User: The target is a DUF366 domain-containing protein from Bdellovibrionales.

Target sequence: MKFKHYDQTMTYDGSQLHSLFNYLKHDMMGDSLLSFIGPCQVSLAEMVDGEDKKEKAKICSKEMLHFVVEIFHQSLFSAVCMQRLMADLSISRIIDLSPKEEAKTLRRSGDDIYLKDKKLSISVATSSPVSQLIHFAINTTTEGTPVPTISLKELEVDPLELAKRIGESVVAEYDDILAATTKVHWVK

Starting binder: NPERRAELLRRFLGLEAEGFRLLERKDASTSPEERAALQQMADAVFSAASMLMVIWQRLDDADEANQ

Advisor: Every structure and binding outcome here comes from prediction, not measurement.

User: What happens with M53Y and V54T in the binder's second helix?

Advisor: This candidate ranks far worse than the start. Binder M53 originally lies against target M29, G30 and F72, while V54 grazes target H73. The candidate has no reliable binding pose. A rigid tyrosine may fit poorly where flexible methionine sits, but threonine also adds polarity next door, and their effects cannot be separated.

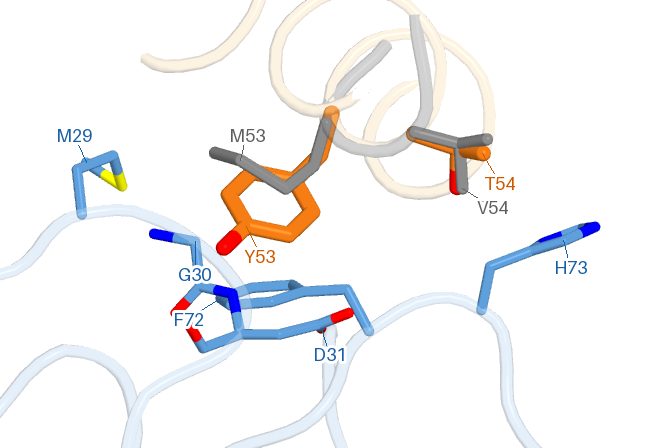
M53Y and V54T, laid onto the earlier pose near target M29, G30, D31, F72 and H73, with old side chains gray, new ones orange and target residues blue. Here and below, any dashes link polar atoms that lie close in one sampled model; some don't hold up in repeat predictions, and the text doesn't count them.

User: And P2K, at the beginning of the first helix?

Advisor: The predicted ranking is essentially unchanged, so the start remains the running best. Neither proline nor lysine makes lasting contact with the target. Elsewhere, binder E16 settles against target V130 and binder D60 forms a salt bridge with the target's own K2, without evident benefit.

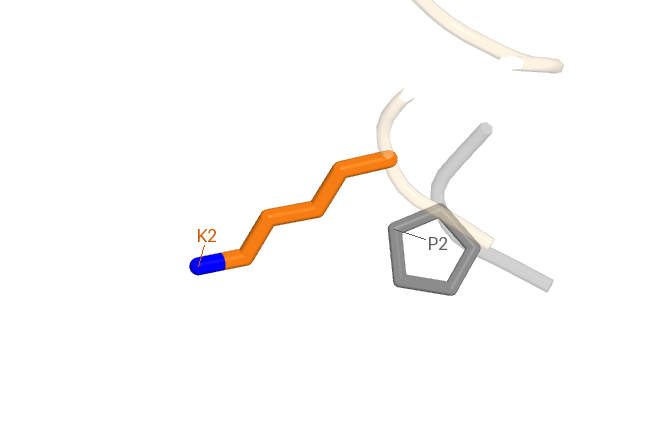
P2K, with no target residue close enough to be drawn.

User: How do A49Q and V54I fare?

Advisor: Together they are expected to reduce affinity. In the start, these second-helix residues only brush the target, A49 at V130 and V54 at H73. Both side chains grow, and the model no longer places the binder with confidence. Polar glutamine may be awkward beside a nonpolar valine, though this pair does not isolate it.

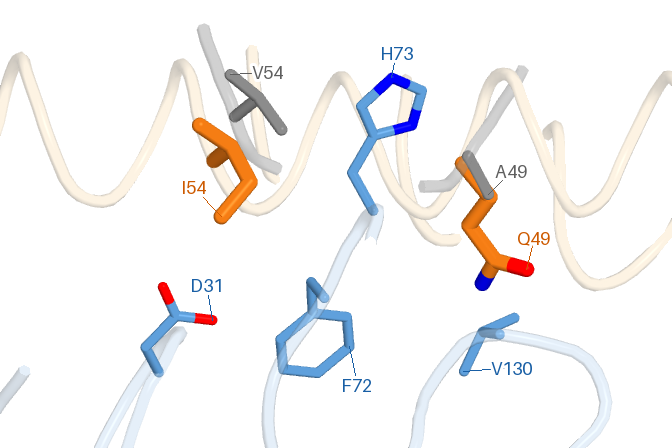
V54I and A49Q, with target D31, F72, H73 and V130.

User: What about F12W with E16I, in the first helix?

Advisor: The candidate comes out behind in the prediction. Binder F12 normally rests on a hydrophobic patch formed by target L20, F72 and V130, and E16 skims target S19 and V130. No dependable pose emerges after the changes. Tryptophan could be too bulky for the patch, or isoleucine a poor partner for the serine.

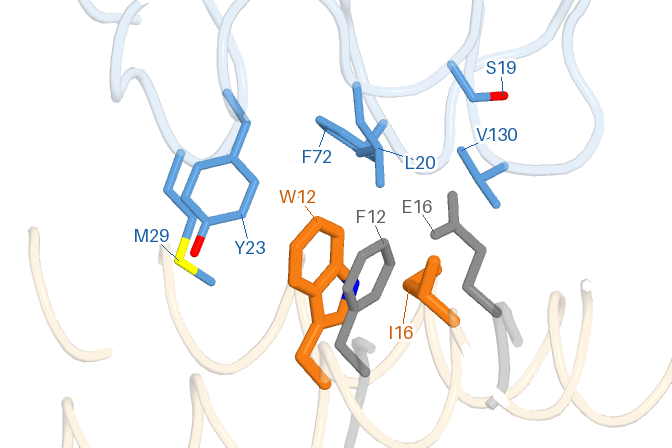
F12W and E16I, with target S19, L20, Y23, M29, F72 and V130.

User: Does D60Q make a difference?

Advisor: It scores level with the running best. Binder D60, late in the second helix, is marginally in contact with target K2, whereas neutral glutamine has no consistent partner. Binder E64 now pairs with that lysine, perhaps standing in for the lost charge, and E16 leans on target V130.

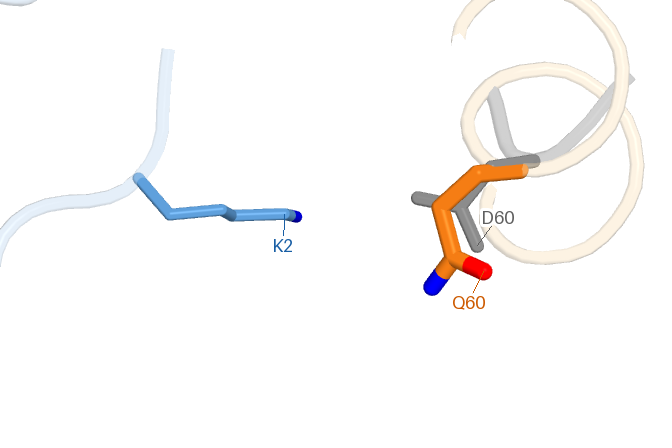
D60Q, with target K2.

User: What does F12M do on its own?

Advisor: It ranks worse. The phenyl ring's contacts with target L20, F72 and V130 give way to an uncertain pose. Methionine is also hydrophobic, so the inference is that this patch prefers the broad, rigid shape of phenylalanine to a flexible chain.

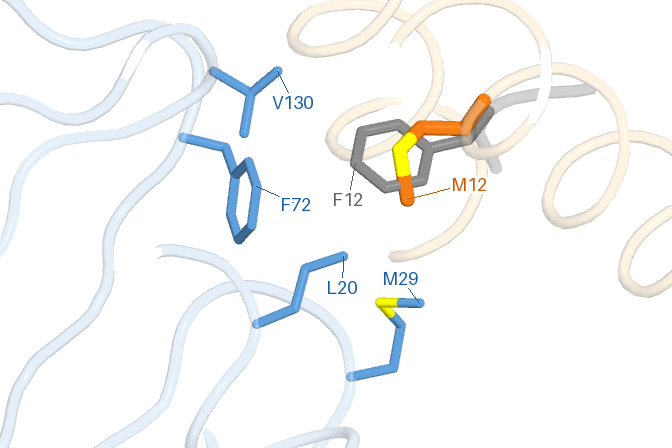
F12M, with target L20, M29, F72 and V130.

User: And F12R together with E16A?

Advisor: The predicted outcome is about the same as for the running best, but the binder sits differently. R12 leaves the L20, F72 and V130 patch, forms a salt bridge with target D158 and lies against L160. A16 also meets L160, instead of S19 and V130. The tie therefore says little about whether the original patch accepts arginine, and neither change is kept.

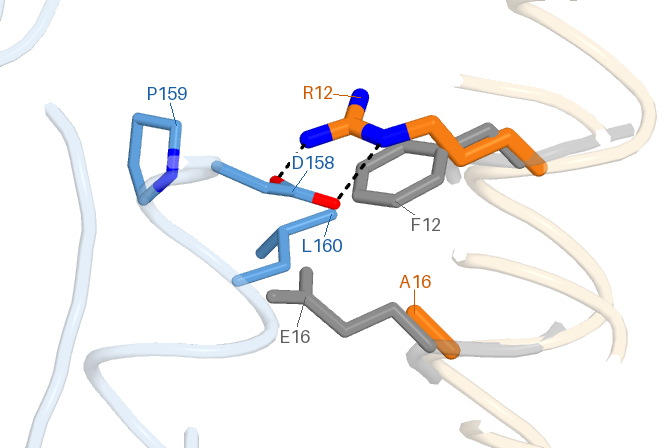
F12R and E16A, with the old binder laid onto the new pose beside target D158, P159 and L160.

User: What comes of L9V and V54I?

Advisor: The prediction hardly moves, and the start stays in place. In the first helix, V9 makes fuller contact with target M29 than L9 does. I54 rests on target F72, where V54 only grazes H73, and binder E64 pairs with target K2. Isoleucine is tolerated here, which casts more suspicion on A49Q in the earlier pair.

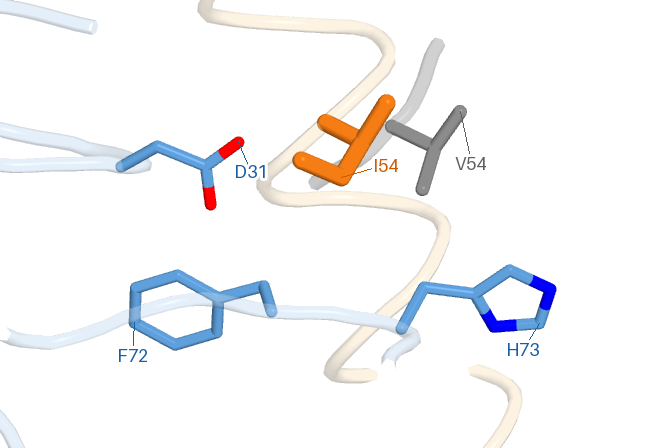
V54I, with target D31, F72 and H73.

User: How about L9R and S50K?

Advisor: This candidate scores far below the running best. Binder L9 sits at the edge of target M29, and S50, in the second helix, hydrogen bonds to the backbone of target H73. With both replaced, the pose is unresolved. Long, charged side chains plausibly suit neither a nonpolar neighbor nor a close backbone contact, though either change could dominate.

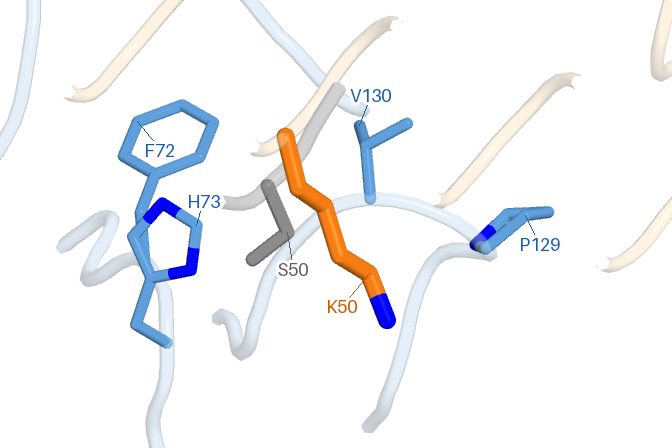
S50K, with target F72, H73, P129 and V130.

User: What about F12A with V54M?

Advisor: A large drop in affinity is predicted. Alanine removes the ring that covers target L20, F72 and V130, while methionine lengthens the side chain beside target H73. No trustworthy pose remains. Losing the ring is a likely contributor given the F12M result, but V54M may share responsibility.

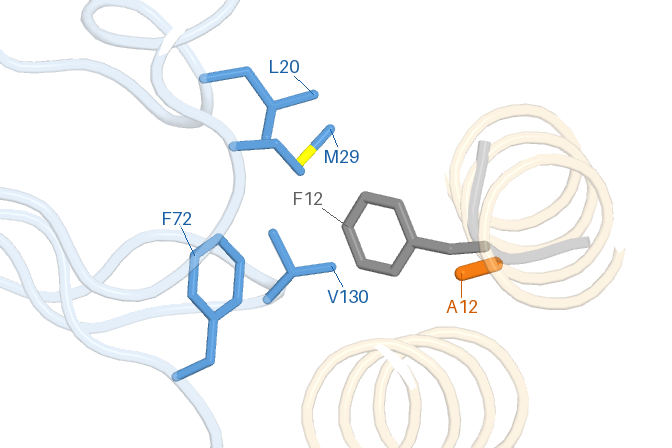
F12A, laid onto the earlier pose near target L20, M29, F72 and V130.

User: And F20M with M53F?

Advisor: The pair ranks worse. Binder F20, in the first helix, lies on target P129, and M53 fits against target M29, G30 and F72. The candidate's placement is uncertain. Aromatic rings often stack well on proline, so losing one may matter. Both candidates with a ring at 53 also fall behind, although each carries another change.

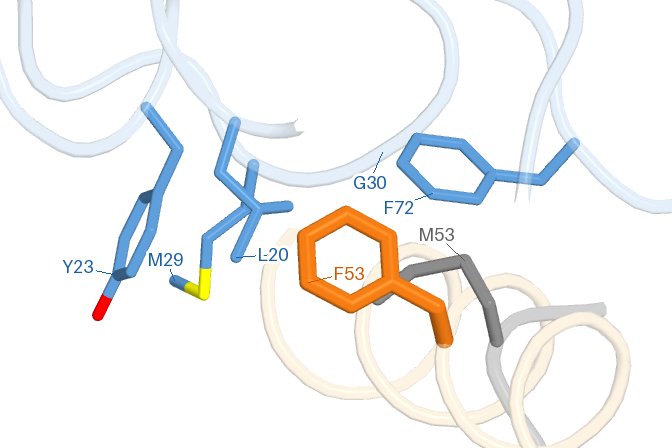
M53F, with target L20, Y23, M29, G30 and F72.

User: What is the result of W56I and D60E?

Advisor: They are expected to enhance affinity, and this candidate becomes the running best. In the second helix, I56 keeps the contact that W56 makes with target M29. E60 has no stable partner, where D60 just reaches target K2. Binder S50 also comes to rest against target V130. The helix may seat differently, but these contacts do not clearly explain the gain.

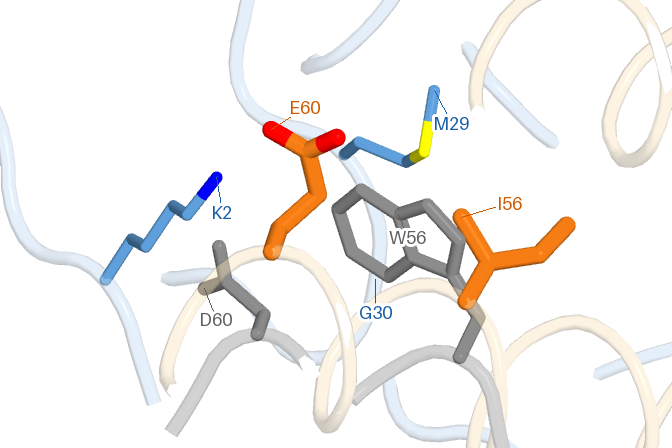
W56I and D60E, with target K2, M29 and G30.

User: From there, what do S50N and I56G do?

Advisor: The candidate falls behind the running best in the prediction. N50 retains serine's hydrogen bonds to the backbone of target H73 and V130, still lies against V130, and adds contact with F72. G56, however, nearly loses target M29. Elsewhere, binder L9 meets target L24, binder M53 meets target Y23, and binder R5 approaches the like-charged target K2. Glycine may cost both hydrophobic contact and helix stability, though it is not tested alone.

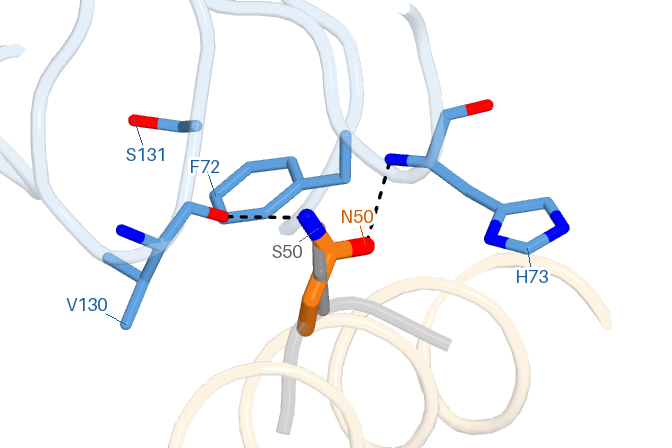
S50N, with target F72, H73, V130 and S131.

User: What about E16H by itself?

Advisor: It scores above the running best and is carried forward. Glutamate only skims target S19 and V130, whereas histidine hydrogen bonds to S19 and nestles against L20 and V130. Binder V54 also shifts from target F72 to H73. A ring with polar nitrogens seems well matched to this boundary between a hydroxyl and a hydrophobic patch.

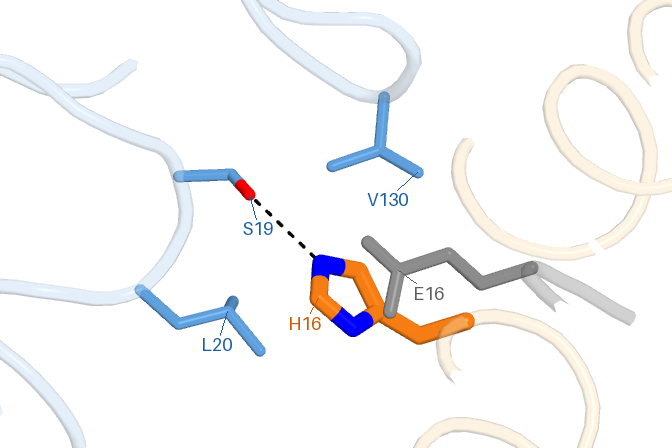
E16H, with target S19, L20 and V130.

User: And M51R with I56W?

Advisor: This candidate comes out ahead in the prediction, and both changes are kept. M51, in the second helix, touches target H73, but R51 has no lasting contact. The restored W56 lies on target M29, as I56 does. Binder F12 trades target F72 for M29, binder L9 leaves target Y23, and S50 loses its hydrogen bond to the H73 backbone. Tryptophan may cover M29 more fully, but the contacts leave the gain largely unexplained. Its return does caution against crediting W56I for the earlier improvement.

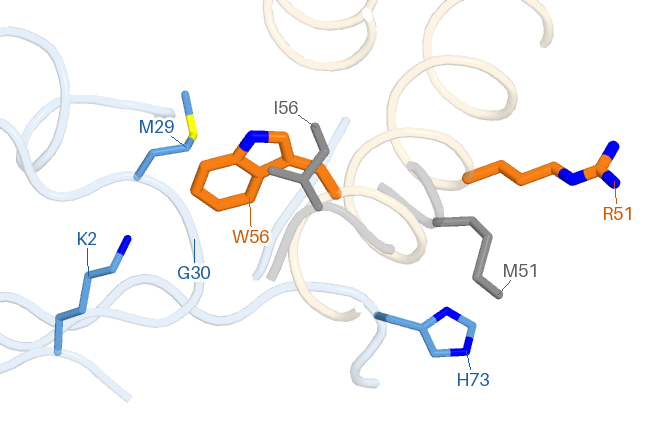
I56W and M51R, with target K2, M29, G30 and H73.

User: How do F20L and F46L compare?

Advisor: They rank worse than the running best. Both leucines still touch target P129, but position 46, in the second helix, loses target V130. Binder L23 gains contact with P129 and binder F12 regains target F72, without making up the difference. The flat rings probably cover this surface better, though the loss cannot be assigned to either one.

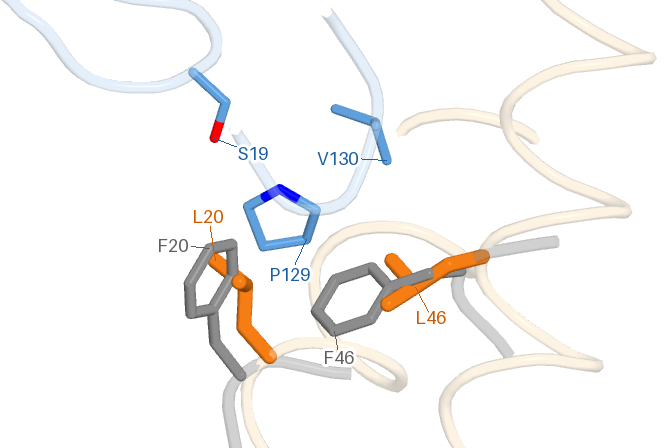
F46L and F20L, with target S19, P129 and V130.

User: What happens with P2K and D61R?

Advisor: The pair is expected to enhance affinity and becomes the running best. Binder position 2 stays clear of the target with either residue. D61, late in the second helix, has no regular partner, but R61 forms a salt bridge with target D31. Since P2K alone is neutral in the starting design, the new charge pairing is the likelier cause.

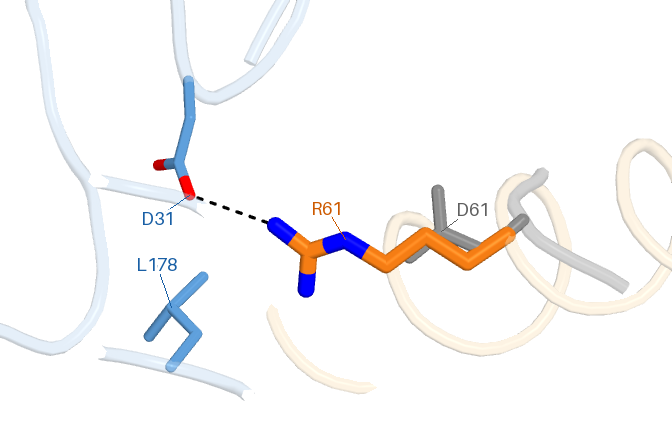
D61R, with target D31 and L178.

User: Which design is best overall?

Advisor: That last candidate, which carries P2K, E16H, M51R, D60E and D61R. It ranks far better than the start, and its predicted interface is confident.

Final binder: NKERRAELLRRFLGLHAEGFRLLERKDASTSPEERAALQQMADAVFSAASRLMVIWQRLERADEANQ

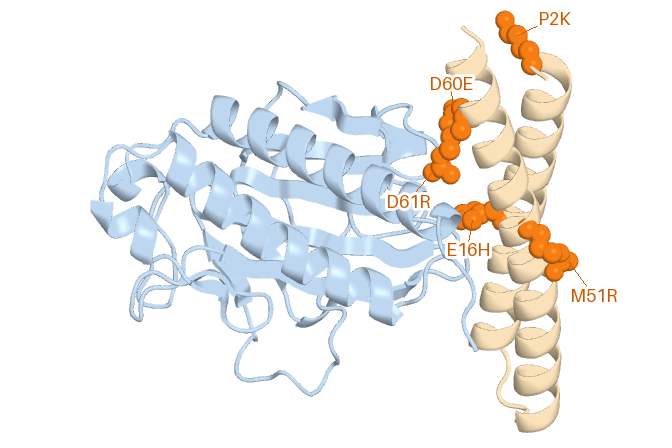
The final complex, with the target pale blue, the binder pale orange and side chains that differ from the start as orange spheres.

User: What does this target want from a binder?

Advisor: The predictions favor a hydrophobic face spread over both helices. Binder F12 covers target L20 and M29, F20 and F46 rest on target P129, and F46 also reaches V130. Binder L9, M53 and W56 gather around target M29, with M53 also on F72. Binder L13 meets target Y23, and V54 meets H73. Phenylalanine is favored at 12, and apparently at 20 and 46, while flexible methionine seems to suit 53. Either tryptophan or isoleucine serves at 56.

Around that face, the predictions favor matched polar partners: binder H16 for target S19, Q57 and R61 for target D31, and E60 for target K2. Q57 also lies against target G30 and hydrogen bonds to the D31 backbone.

The clearest change to avoid is replacing the ring at 12 with methionine. On weaker evidence from paired changes, the predictions also disfavor alanine or tryptophan at 12, rings at 53, smaller side chains at 20 and 46, glycine at 56, glutamine at 49, and long, charged side chains at 9 and 50.